Interface substitutions in a minibinder against EngB

A helical tyrosine, flanked by two more tyrosines and close to a patch of glutamates, marked the site on the probable GTP-binding protein EngB from Staphylococcus saprophyticus. All structures and outcomes for the 80-residue minibinder were computed, with each model assessed at its interface, and none was measured.

Target sequence: MKVNPNEIELLISAVKPEQYPETGLSEVGLSGRSNVGKSTFINSMIGRKNMARTSQQPGKTQTLNFYNIDNQLVFVDVPGYGYAKVSKKQREAFGKMIEKYISQREELKLVIQLVDLRHNPTEDDILMYNYLKYYEIPTFVVATKEDKIAKGKVQKHLANIQQKLEMEPEDEIISYSSVKNNKQQQIWNVIEKYL

Starting binder: RRRRISNSRFMEELRRRYAAAGLSEKFEDRFDQVHDVMDDLDRLLADPSLSEEEKEAALNRAFAEFRGIRKALRDFADAH

Structure prediction before any mutation:
Amino acid sequence: MKVNPNEIELLISAVKPEQYPETGLSEVGLSGRSNVGKSTFINSMIGRKNMARTSQQPGKTQTLNFYNIDNQLVFVDVPGYGYAKVSKKQREAFGKMIEKYISQREELKLVIQLVDLRHNPTEDDILMYNYLKYYEIPTFVVATKEDKIAKGKVQKHLANIQQKLEMEPEDEIISYSSVKNNKQQQIWNVIEKYL
Amino acid sequence: RRRRISNSRFMEELRRRYAAAGLSEKFEDRFDQVHDVMDDLDRLLADPSLSEEEKEAALNRAFAEFRGIRKALRDFADAH
């Protein structure tokens, strides 16, 4: 897939289904823990700097951000889960907003679940994967920050993540470095299977 | 939710594989189990007498059972 970086637009920041845009395009959800590098991943994939915001300020309303990607698809930036500085009630509200999106939105064709290649998946990572399987959402796991792992150890880290998530055989996993942008086309090739 | 599962590529592929082996009834029995798990979870999550901890436990149990049924369906199909 080839994306014109000048044809990318934030459509809306939504908190409830009534606000979801009517584009006629397939949607790809982008999910992960706070600080996993989701915004950096988005920007590296679309060839833009600072299009997706990197900051999630405490106390600020968390939203689903719908980006039109060159009139070919919509990226849906899902609020980061597992942010330690929010209250239990706020975490429940985020969970309900996310669950409503994944359970109700027919345009959602794929979720890219970002995990940190360096570490075991967290309990929140595992819970999110299970939600996606429960709602039958195709899931593509991207293990970020590959540049922080010795090249010879990358496959061991990937295998560990697959095991801990108990990944189903049809779901793919790829390690990636947003800093190096080293597998952008491979990631687009996976995304295109679901459009 | 039931529409999404009944139309999933995973379940449709398995339905075809079971039918090709003459085992459609076994597939449908397992598929009914999936719906039972989903119905039971919906009932428990809607129960106002359950604490948030009890609802979380019900969710985790339902997820484990759901993943187990999917695995059993896949394993049996792969053996045939």

That tyrosine, target Y134, initially touched binder R1, M38, F63 and F66. Each variant was built on and compared with the best design so far, called the baseline.

The first variant combined M38H with R67K and was predicted to be neutral, so neither was kept. In binder helix 3, histidine preserved methionine's packing against target Y134 and added a hydrogen bond. In helix 4, arginine had touched target Y129 and K133, hydrogen-bonded to N130 and the E166 backbone, and paired with E168, whereas lysine made only a salt bridge to E166.

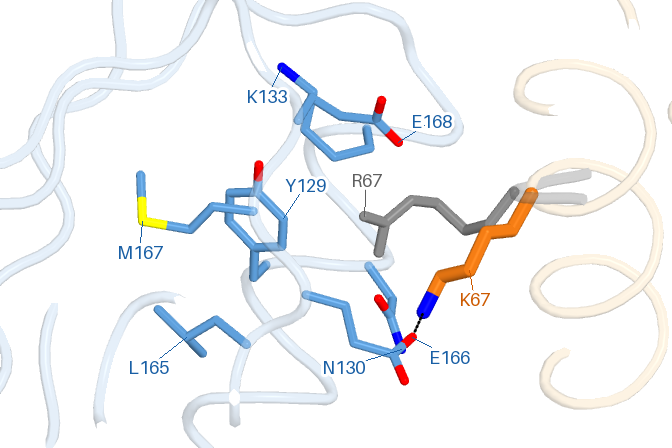
R67K near target N130, E166 and E168, with the old side chain gray, the new one orange and target residues blue. In every panel, a dashed line is a polar contact in that particular model; some don't hold up in repeat predictions, and the text doesn't count them.

R67K alone scored below the baseline. No reliable pose emerged, though lysine probably could not replace the several bonds made by arginine's broad guanidinium group.

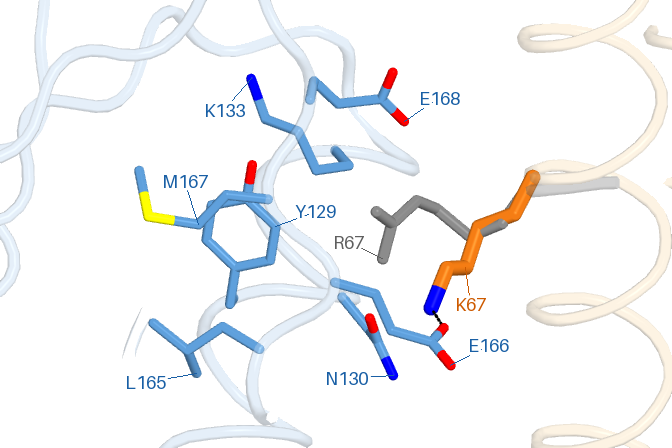
R67K beside target Y129, N130, K133, E166 and E168.

F63Y, in helix 4, was predicted to be strongly deleterious. Phenylalanine had nestled among target L127, N130, Y131 and Y134. The variant could not be placed with confidence, so a poor fit of the added hydroxyl in this largely nonpolar pocket remained an inference.

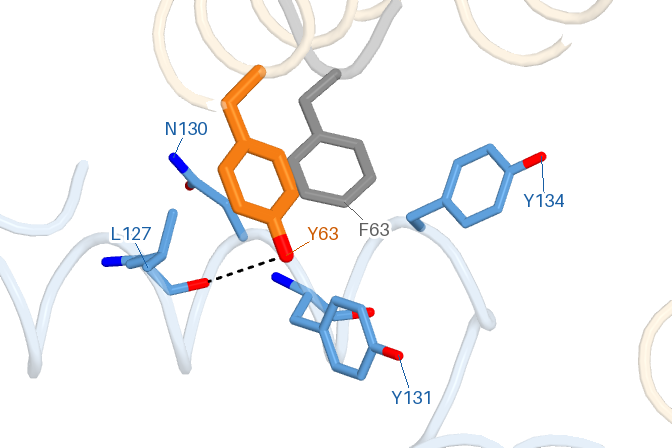
F63Y among target L127, N130, Y131 and Y134.

M38H alone scored above the baseline and was carried forward. Histidine still lay against target Y134 and hydrogen-bonded to both its side chain and its backbone, which methionine had not done. This gain may have offset the cost of R67K in the first variant.

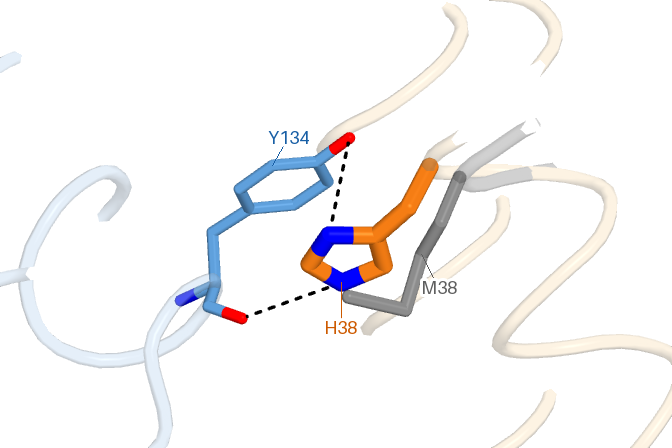
M38H beside target Y134.

R4K, in helix 1, was predicted to be neutral and was set aside. Arginine had hydrogen-bonded to the target backbone at I102, R105 and L108. Lysine kept only the bond to I102, but retained contact with I137 and added packing against S103 and Y135, perhaps in compensation.

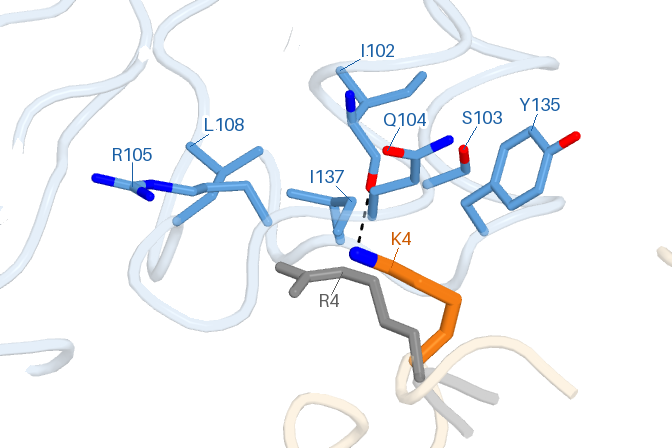
R4K with target I102, S103, R105, L108, Y135 and I137.

E52Y, in helix 4, scored level with the baseline, which stayed unchanged. Glutamate had sat near the like charge of target E92, and tyrosine rested against that residue instead. The apparent repulsion may therefore have cost little.

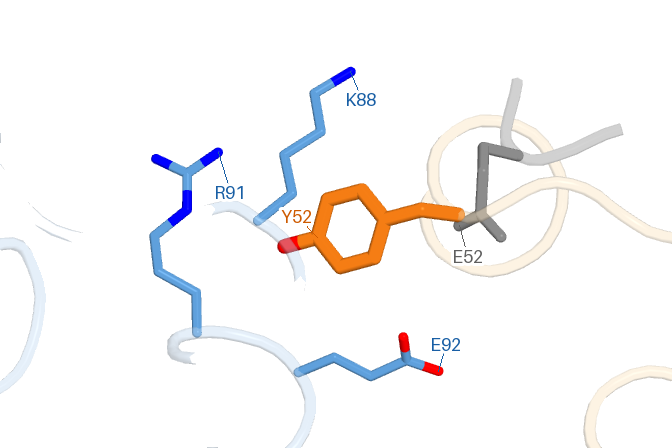
E52Y near target K88, R91 and E92.

L45R, in helix 3, was computed to be strongly favorable and entered the baseline. Leucine had made no consistent target contact, while arginine formed a salt bridge with target E99. Its length and positive charge apparently recruited an acidic partner that the binder had left unused.

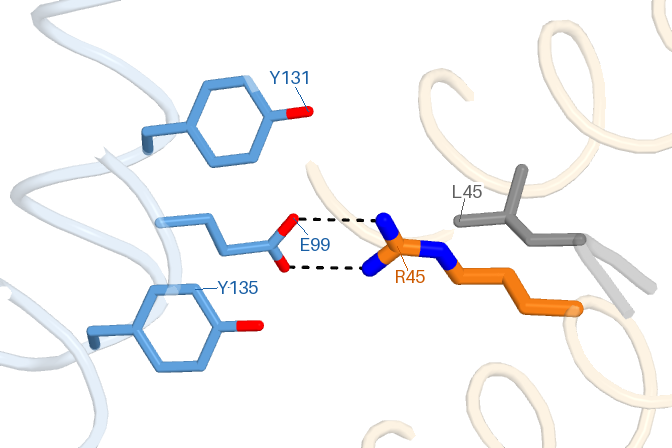
L45R with target E99, Y131 and Y135.

F66V and R67K together, both in helix 4, scored above the baseline and were retained. Phenylalanine had touched target K133, Y134 and E136, whereas valine touched only Y134, which binder A62 now also reached. Lysine again traded arginine's network for a salt bridge to target E166. The smaller side chains may have let the helix settle differently, but F66V was never tested alone, and neither substitution could be given the credit.

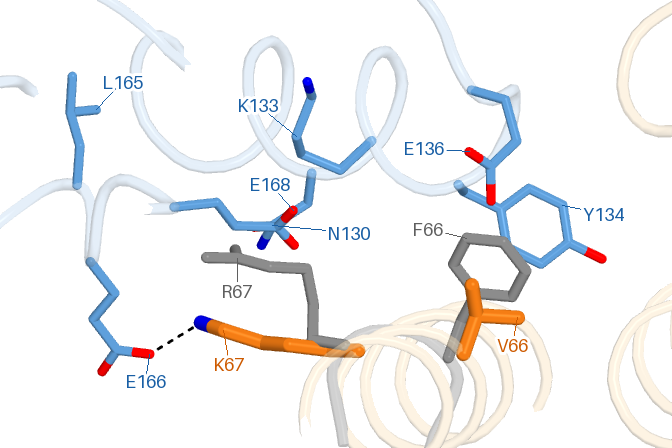
F66V and R67K near target K133, Y134, E136, E166 and E168.

R9Y with the reversion K67R was computed to be unfavorable. In helix 2, tyrosine lay against target Y194 as arginine had, and binder R67 regained its earlier network. Meanwhile, binder R4 lost its contacts with target R105, L108 and I137 and paired with E136. The cost could not be assigned to either substitution, and both were dropped.

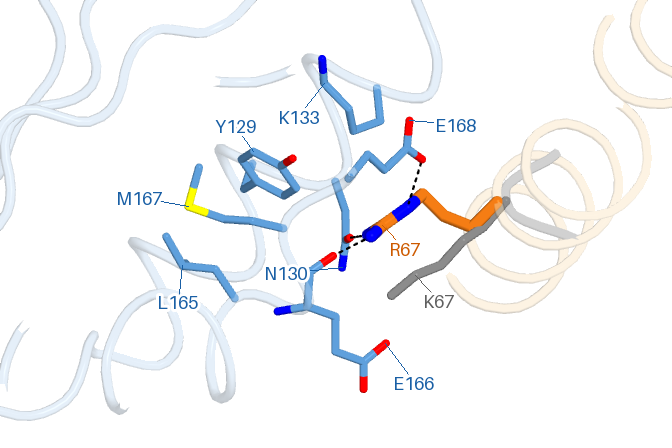
K67R beside target Y129, N130, K133, E166 and E168.

E65K, in helix 4, was predicted to be neutral and was not kept. Neither side chain engaged the target steadily, which probably explained the tolerance of a reversed charge.

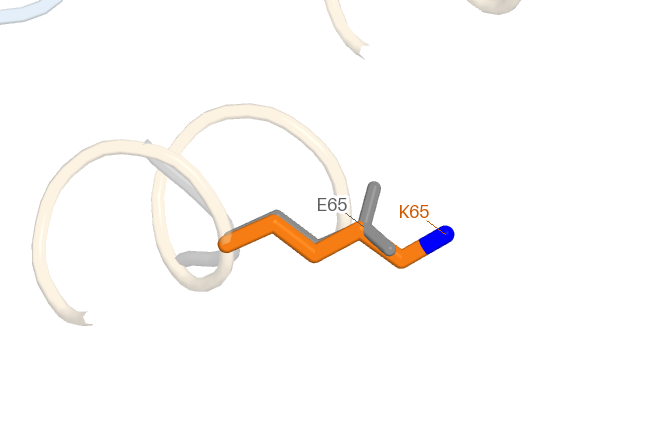
E65K, with no target residue close enough to be drawn.

R74V, further along helix 4, scored below the baseline. Arginine had formed salt bridges with target E168 and E170 and leaned on P169. Valine held no lasting contact and the binder shifted, suggesting that a long cationic side chain helped tether it to this acidic loop.

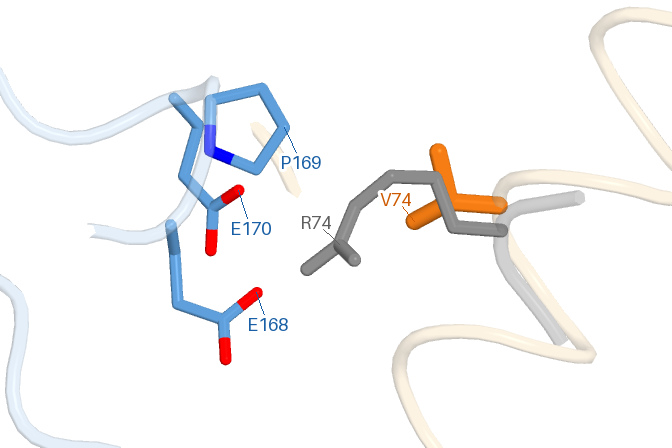
R74V near target E168, P169 and E170.

R1L scored about even with the baseline and was left out. At the binder's N terminus, arginine by then had no stable partner, while leucine touched target Y135. A contact from a probably mobile chain end may have been worth little.

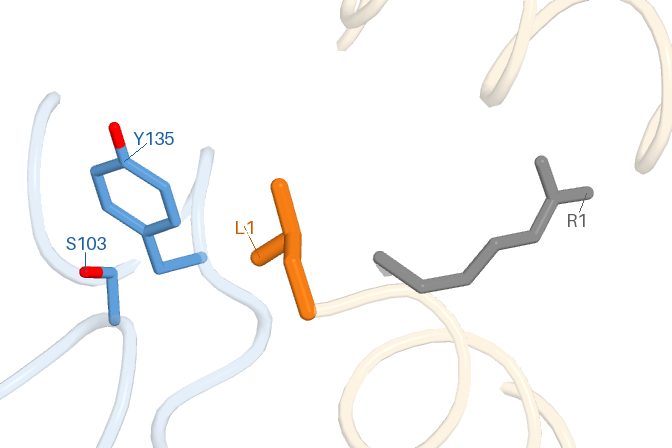
R1L near target S103 and Y135, with the old binder laid onto the new pose.

The pairing of S8K and F10H was predicted to be neutral and was not adopted. In a binder loop, lysine replaced serine's hydrogen bond to target E136 with a salt bridge and bonded to the Y135 backbone. In helix 2, histidine kept phenylalanine's contact with target E170, reached P138 and hydrogen-bonded to Y194. However, the pose moved and binder R4 exchanged its backbone bonds for other contacts, possibly cancelling any gain.

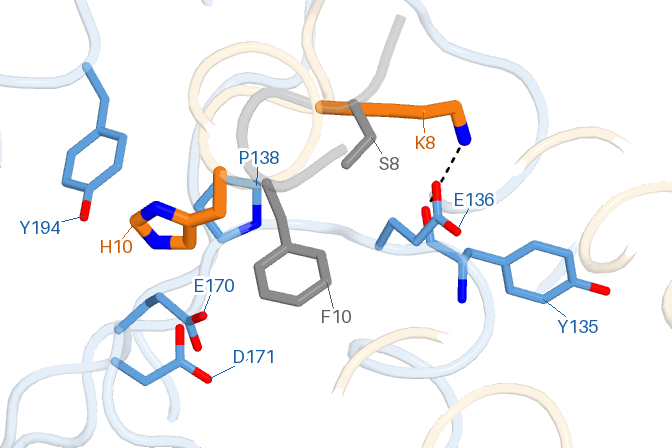
S8K and F10H with target Y135, E136, P138, E170 and Y194.

L59K, in helix 4, scored on a par with the baseline and did not replace it. Leucine had packed against target Y131, whereas lysine only grazed L127 and Y131, so that packing appeared dispensable.

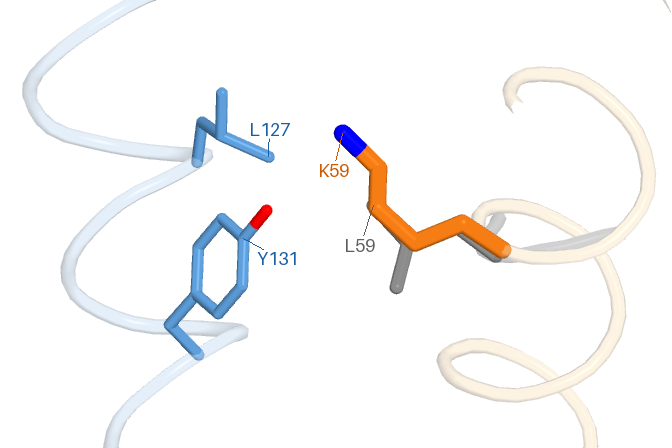
L59K beside target L127 and Y131.

The best design carried M38H, L45R, F66V and R67K. It scored far above the starting binder, and its interface was predicted with confidence.

Final binder: RRRRISNSRFMEELRRRYAAAGLSEKFEDRFDQVHDVHDDLDRLRADPSLSEEEKEAALNRAFAEVKGIRKALRDFADAH

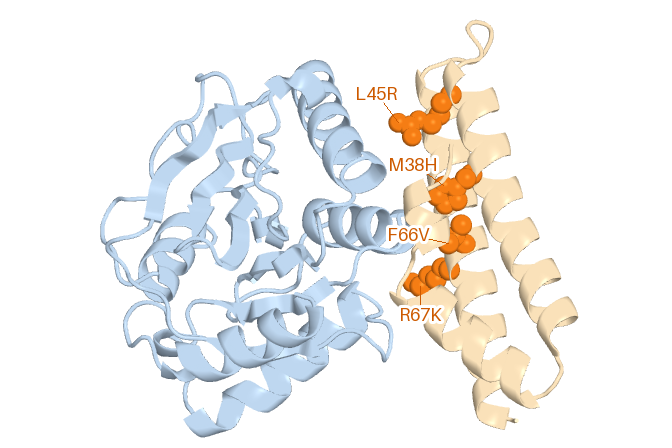
The final complex, with the target pale blue, the binder pale orange and side chains that differ from the start shown as orange spheres.

Overall, the predictions favored a binder that packed around target Y134 and offered positive charges to the surrounding glutamates. At the center, they preferred phenylalanine at binder position 63 and a hydrogen-bonding histidine at 38. Further out, they favored arginine at 45 for target E99 and at 74 for target E168 and E170. Binder V66 and K67 were favorable as a pair, although lysine at 67 was unfavorable alone in the starting design. The substitutions tried at binder positions 1, 4, 8, 10, 52, 59 and 65 made little difference, even where they added contacts. The clearest things to avoid were a hydroxyl on the ring at 63 and a short nonpolar side chain at 74.